User: A phenylalanine in the middle of a helical, largely hydrophobic surface marks the binding site on UPF0122 protein CLOST_1581, from Bacillota.

The target sequence is MELKKIVEIAQLLDLYGNLLTKKQKDVMEQYYNEDLSLSEISENLEISRQAIYDTIKRSEKLLYQYEEQLKFNDLILQKKHDFKNLINGLENLKTSIMSKDEVKMLTKINELIDYCKELSE

The starting design, a two-helix minibinder, is SSDSEESFKKLAKRKFKKAFRRVRKWLKKMLKMFKNADDSDDREEFEDFAKIILKSARKAKRYLKFFS

Here is the predicted structure of the unmutated complex.
Amino acid sequence: MELKKIVEIAQLLDLYGNLLTKKQKDVMEQYYNEDLSLSEISENLEISRQAIYDTIKRSEKLLYQYEEQLKFNDLILQKKHDFKNLINGLENLKTSIMSKDEVKMLTKINELIDYCKELSE
Amino acid sequence: SSDSEESFKKLAKRKFKKAFRRVRKWLKKMLKMFKNADDSDDREEFEDFAKIILKSARKAKRYLKFFS
Repeated sequence: MELKKIVEIAQLLDLYGNLLTKKQKDVMEQYYNEDLSLSEISENLEISRQAIYDTIKRSEKLLYQYEEQLKFNDLILQKKHDFKNLINGLENLKTSIMSKDEVKMLTKINELIDYCKELSE
Repeated sequence: SSDSEESFKKLAKRKFKKAFRRVRKWLKKMLKMFKNADDSDDREEFEDFAKIILKSARKAKRYLKFFS
């Protein structure tokens, strides 16, 4: 097992271990933090060695997926805000169409065009 | 792993930019229709087009749930 991988997984467990199931977290901590063999974990949890191995591989995949998603969180929050503003602006445009306010319609259309240009660059 | 994360973020950024470009394109079309139209008879058409643009924007916003 590569030392780099051991350090990476231990760090991911510290960050995201609480997002795993109790079984997954217990297996991963015994394997990566306590340095127990598959046989020792199998004895401790009364689960076959193959099931322990499968749990480790699935849990590794989940930890890498959580890291990718959560690093992405700030971008997603910003885009959520950007779309909320766009949708609110479009609702206001629709209202101005219903009220026959042509100056307000033209102003809002041009504002939204400029807003979308800014967000698309 | 680092390269894969950067590729995923780049793809997501490109998809969001494309969504805003699409909405902008439709807004420009609406502006052109407004400049060419007679007044009150085209209001229902503008409202229908605004609803289409809103539906597209809401669809793009739902795309964010895939990443969260």

How does the binder meet that ring?

Advisor: Both helices touch it. The target's Phe83 lies against binder Ala19 and Phe20 from the first helix and Ala60, Lys61 and Leu64 from the second. Every structure and outcome here is a prediction, with no binding measurements behind it. Each variant is compared with the template, the best design so far.

User: What does F46H+E47I do?

Advisor: It is predicted to destabilize the complex severely, leaving no reliable pose. In the template's second helix, Phe46 rests against target Ile97, and Glu47 against target Lys94 and Met98. Polar histidine may suit that greasy spot poorly, but the pair does not separate the substitutions.

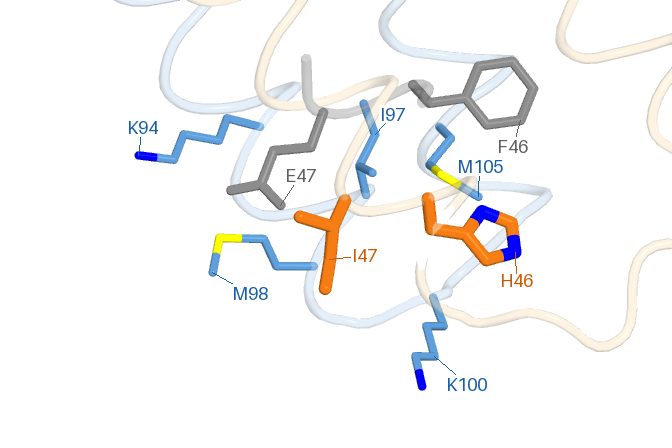
F46H+E47I near target Lys94, Ile97 and Met98, with old side chains gray, new ones orange and target residues blue. Throughout, dashed lines are the polar contacts of just the one model drawn; the description keeps to bonds found in a majority of the models.

User: And F8V+L27S?

Advisor: This is a large predicted loss, again without a dependable pose. In the first helix, Phe8 normally covers target Phe72, while Leu27 meets target Leu112 and Ile113. Both replacements are smaller and serine is polar, so hydrophobic contact probably suffers.

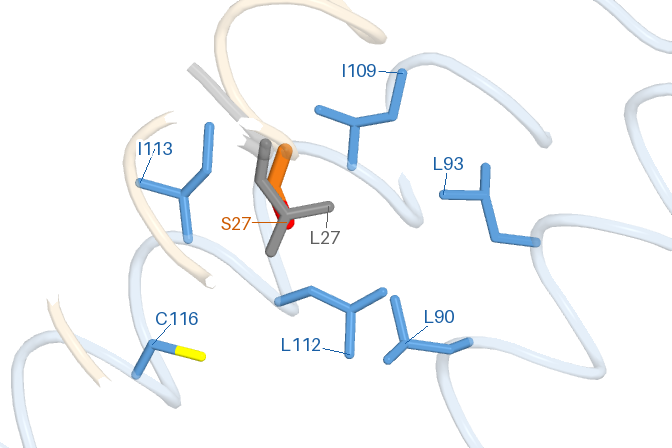
L27S laid onto the template's pose, near target Leu112 and Ile113.

User: How does F20L+V23L fare?

Advisor: The modelled interface deteriorates sharply, and the binder's placement becomes uncertain. Its Phe20 ordinarily sits among target Asp82, Phe83, Leu86, Leu119 and Ser120, with Val23 beside target Leu86 and Cys116. Both substitutions stay hydrophobic, which suggests that shape matters here.

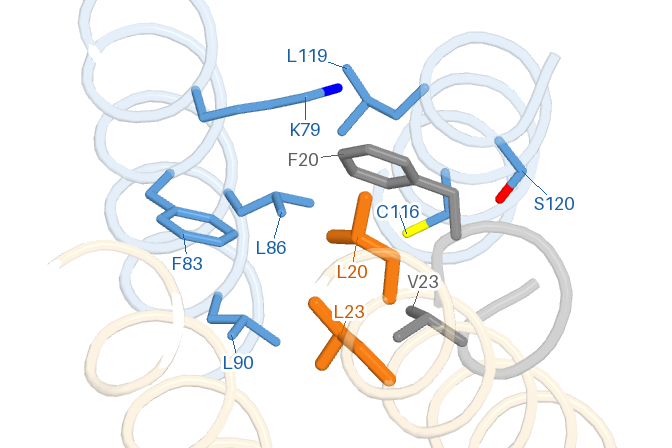
F20L+V23L with target Phe83, Leu86, Cys116 and Leu119.

User: What about E5K+F16T?

Advisor: The modelled interface improves, and this becomes the template. Glu5 has no steady partner, whereas Lys5 hydrogen-bonds to target Gln69. Phe16 touches target Ile76 and Lys79; the smaller Thr16 keeps Lys79 and meets Phe83. The new bond or an easier fit could account for the gain, which comes despite binder Arg24 losing its hydrogen bond to the target's Ile113 backbone.

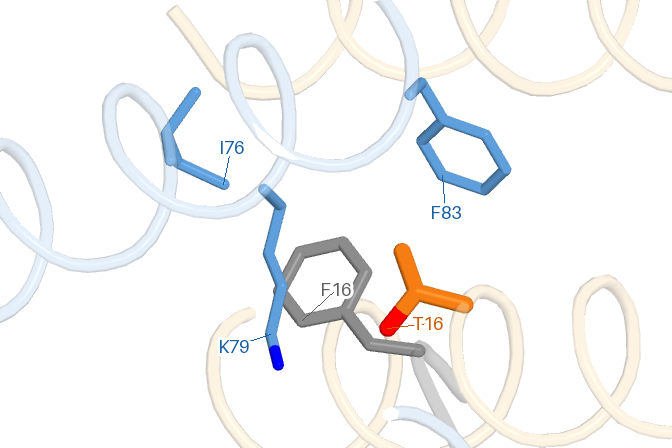
F16T beside target Ile76, Lys79 and Phe83.

User: What happens with A12F+K51D?

Advisor: The pair is predicted to stabilize the complex and is carried forward. Ala12 only grazes target Ile76, but Phe12 reaches Phe72, Leu75, Ile76 and Lys79, apparently filling a hydrophobic hollow. On the second helix, Asp51 replaces a lysine lying against target Lys94, turning like charges into a salt bridge. Either could contribute.

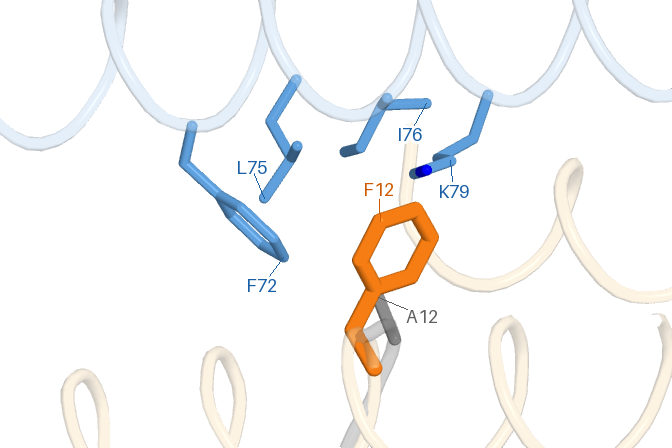
A12F among target Phe72, Leu75, Ile76 and Lys79.

User: And V23I+L31F?

Advisor: It is predicted to be neutral, so the template stays. Ile23 keeps valine's target partners, Leu86 and Cys116. Phe31 adds target Leu106 and Asn110 to leucine's contact with Ile109, while binder Ala57 loses target Leu86. The extra bulk seems tolerated without being useful.

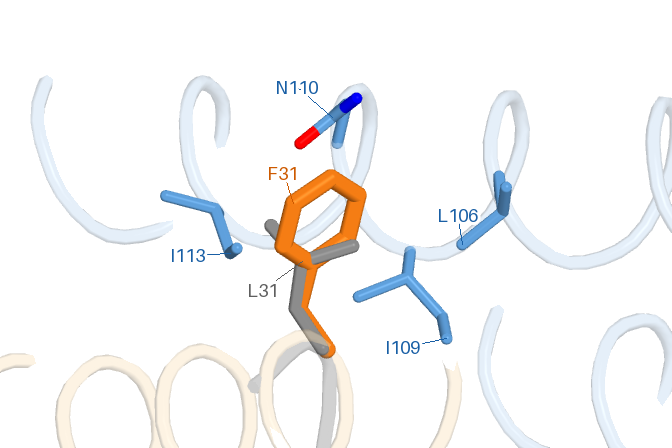
L31F near target Leu106, Ile109 and Asn110.

User: What does K13F+L54Y do?

Advisor: It is a predicted loss and is set aside. Phe13 merely keeps lysine's contact with target Leu75. Tyr54 hydrogen-bonds to target Glu91 but gives up leucine's contact with Leu90, and binder Arg58 loses its salt bridge to Glu91. The new bond may be poor compensation.

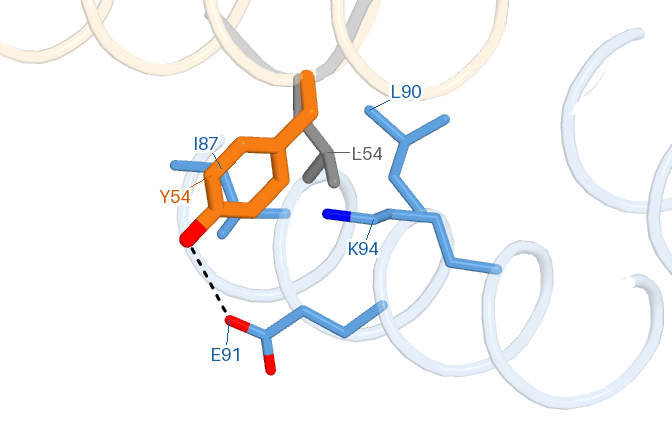
L54Y with target Ile87, Leu90 and Glu91.

User: How about L27F+D51A?

Advisor: The predictions make it strongly deleterious, with no trustworthy pose. Ala51 cannot bridge to target Lys94, and Phe27 may crowd target Leu112 and Ile113. The starting design holds a pose without that bridge, so suspicion falls on position 27. With the earlier serine, this hints at a need for a medium-sized hydrophobic residue.

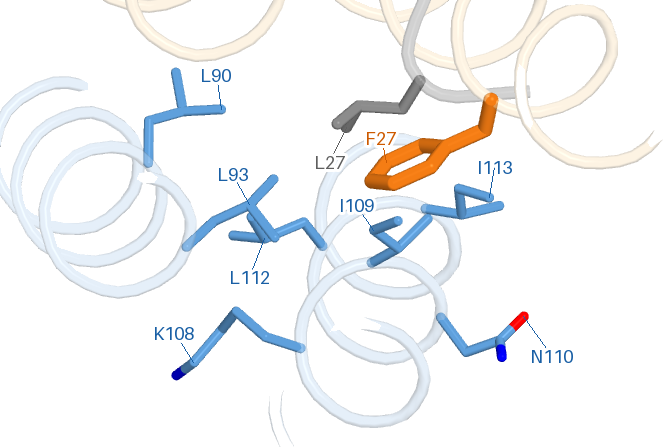
L27F laid onto the template's pose, near target Ile109, Leu112 and Ile113.

User: And F20Y+F46I?

Advisor: The modelled interface deteriorates. Tyr20 keeps target Phe83, Leu86, Leu119 and Ser120 but loses Asp82 and Cys116, perhaps because its hydroxyl shifts the ring. Ile46 scarcely reaches target Ile97 and loses Met105, both of which Phe46 touches in this template. Both phenylalanines stay.

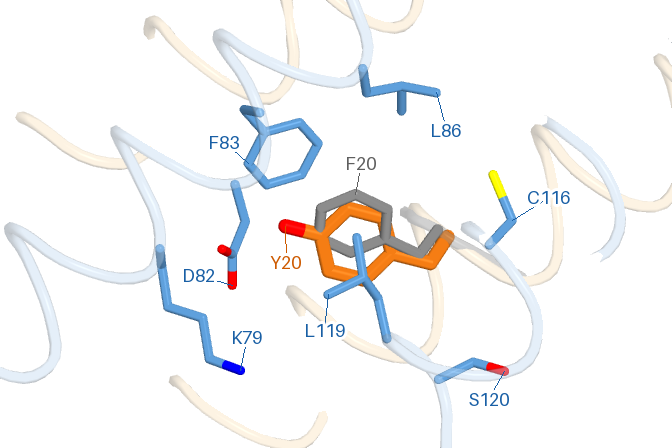
F20Y among target Asp82, Phe83, Leu86, Cys116 and Leu119.

User: What comes of K17P+R21V?

Advisor: The pair is predicted to destabilize the complex. Pro17 retains target Ser120 but loses lysine's contact with Glu121. Val21 hardly reaches Ser120, whose backbone Arg21 hydrogen-bonds to. Proline also lacks the amide hydrogen that a helix needs, so it may distort the first helix.

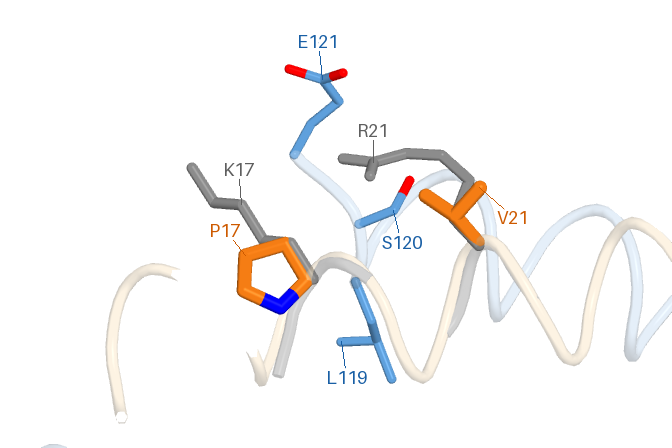
K17P+R21V beside target Leu119, Ser120 and Glu121.

User: And K17N+I53V?

Advisor: This is also predicted to be deleterious. Asn17 keeps target Ser120 without reaching Glu121. Val53, like isoleucine, touches target Leu90, while binder Ala57 loses target Leu86. Shorter side chains may loosen the fit, though these small contact changes leave the cause unclear.

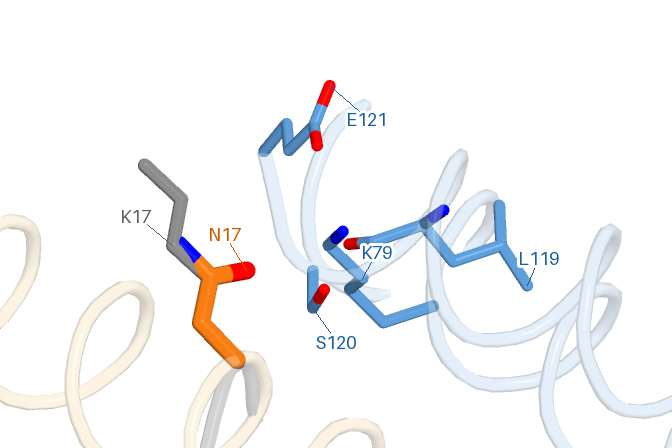
K17N near target Ser120 and Glu121.

User: What does S2I+E6R do?

Advisor: It gives a predicted gain and becomes the template. Ser2 has no lasting contact, whereas Ile2 lies against target Tyr66 and Leu70. Arg6 also meets Leu70, replacing a glutamate unfavorably close to target Glu68. Binder Lys5 and Lys9 now hydrogen-bond to the backbones of target Leu15 and Leu70, respectively. Added hydrophobic contact and reduced repulsion plausibly anchor the binder's N-terminus together.

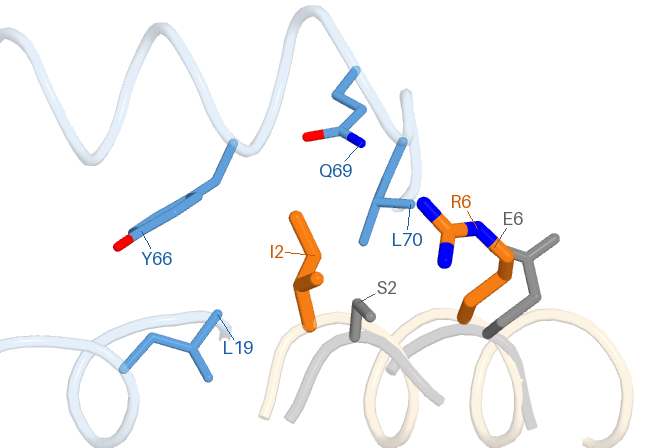
S2I+E6R near target Leu19, Tyr66 and Leu70, with the old binder laid onto the new pose.

User: How does R21L+A57Y fare?

Advisor: The modelled interface deteriorates, so the template stands. Leu21 touches target Ser120 without arginine's hydrogen bond. Ala57 sits lightly near target Phe83, Leu86, Ile87 and Leu90, whereas Tyr57 meets Lys80 and Phe83. Binder Phe20 loses target Asp82 and Cys116, and Asp51 loses its salt bridge, suggesting that the large ring displaces the binder.

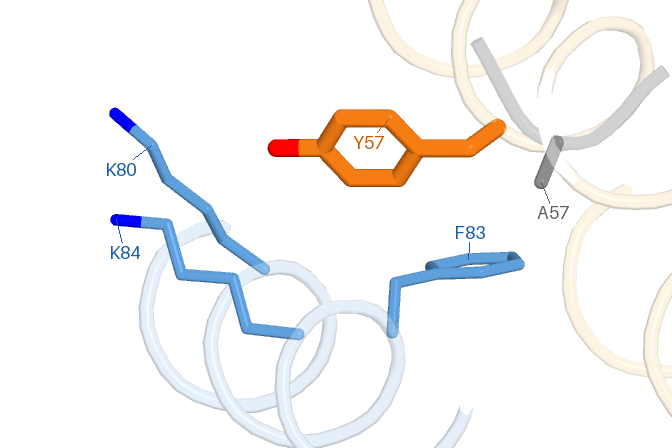
A57Y near target Lys80, Phe83 and Lys84, with the old binder laid onto the new pose.

User: And L54A+K61I?

Advisor: That pair is a predicted loss. Ile61 preserves lysine's contacts with target Phe83 and Ile87. Ala54 only brushes target Leu90 and loses Glu91, both partners of Leu54. As with tyrosine at this position, poorer coverage of Leu90 is a plausible cause.

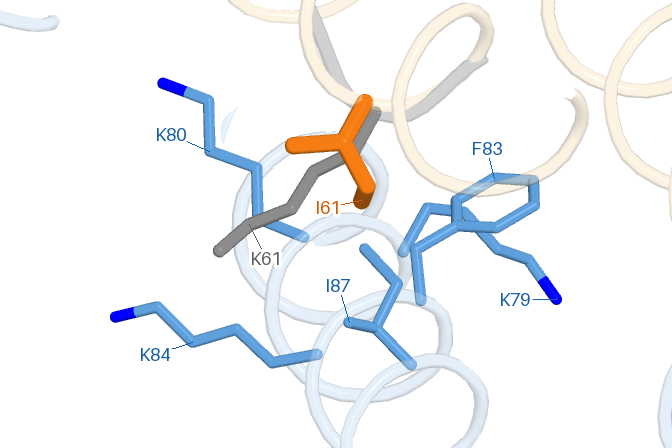
K61I beside target Phe83 and Ile87.

User: What about R21K+F34A?

Advisor: The modelled interface is essentially unchanged, and the template is retained. Lys21 touches target Ser120 without the hydrogen bond, so losing that bond may not explain the earlier results with valine and leucine. Ala34 gives up most of phenylalanine's contact with target Glu102, Met105 and Leu106. Binder Met30 gains target Leu93 and Ile97, possibly compensating.

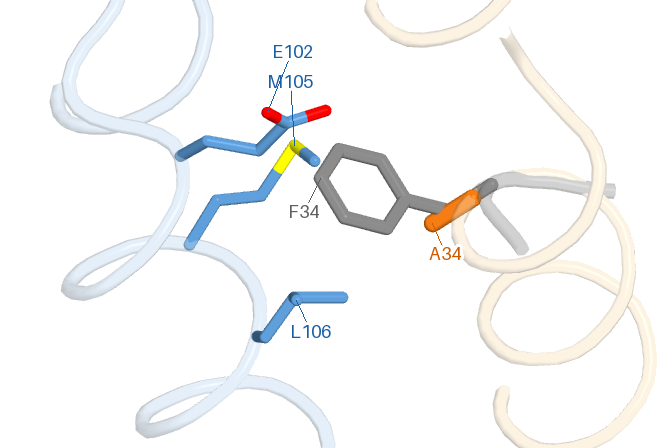
F34A near target Glu102, Met105 and Leu106.

User: What happens with K9V+A50G?

Advisor: It is predicted to destabilize the complex. Val9 keeps target Phe72 but loses lysine's contact with Leu75 and its hydrogen bond to the Leu70 backbone. Gly50 gives up alanine's faint contact with target Lys94 and Ile97, and its flexibility may weaken the second helix. Neither is kept.

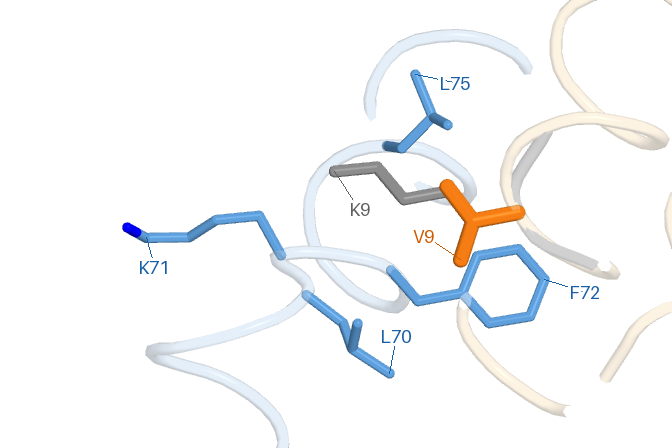
K9V beside target Leu70, Phe72 and Leu75.

User: And E47I+F67V?

Advisor: The pair is predicted to be neutral and is not adopted. Ile47 adds target Ile97 to glutamate's contact with Met98. Val67 meets target Ile76, where Phe67 only skims Leu15, Phe72 and Ile76. This tolerance of E47I points to histidine as the likelier problem in F46H+E47I, although the template differs.

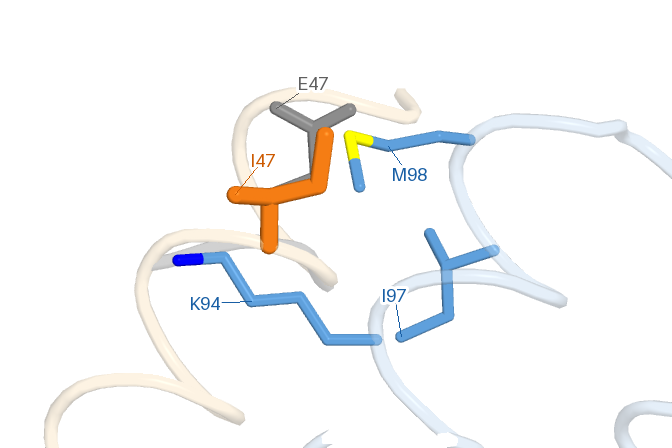
E47I near target Lys94, Ile97 and Met98.

User: Which design is best overall?

Advisor: The one carrying S2I+E5K+E6R+A12F+F16T+K51D, a large predicted gain over the start, with a confidently modelled interface.

Its sequence is SIDSKRSFKKLFKRKTKKAFRRVRKWLKKMLKMFKNADDSDDREEFEDFADIILKSARKAKRYLKFFS

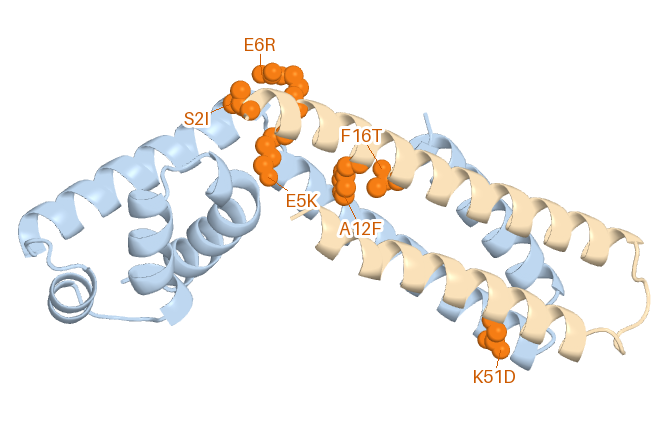
The whole final complex, with the target pale blue, the binder pale orange and side chains that differ from the start as orange spheres.

User: What does this target want from a binder?

Advisor: The predictions favor a long, closely fitted hydrophobic face, though the paired substitutions make each position's role an inference. At the center, they favor binder Phe20 against target Phe83 and Leu86, valine or isoleucine at 23, and Leu27 against target Leu112 and Ile113. The second helix supplies Phe46 for target Ile97, Leu54 for target Leu90 and a small residue at 57.

Around target Phe72, they favor aromatic binder residues at 8 and 12, with the smaller Thr16 nearby and Ile2 reaching target Tyr66 and Leu70. Along the edges, they favor long basic side chains at binder positions 5, 6, 9 and 17, Asp51 opposite target Lys94, and Arg58 opposite target Glu91. Binder positions 31, 34, 47 and 67 appear more forgiving.

The models argue against reshaping binder positions 20, 27, 46 and 54, adding bulk at 57, putting proline or glycine inside the helices, and placing like charges opposite target Glu68 or Lys94.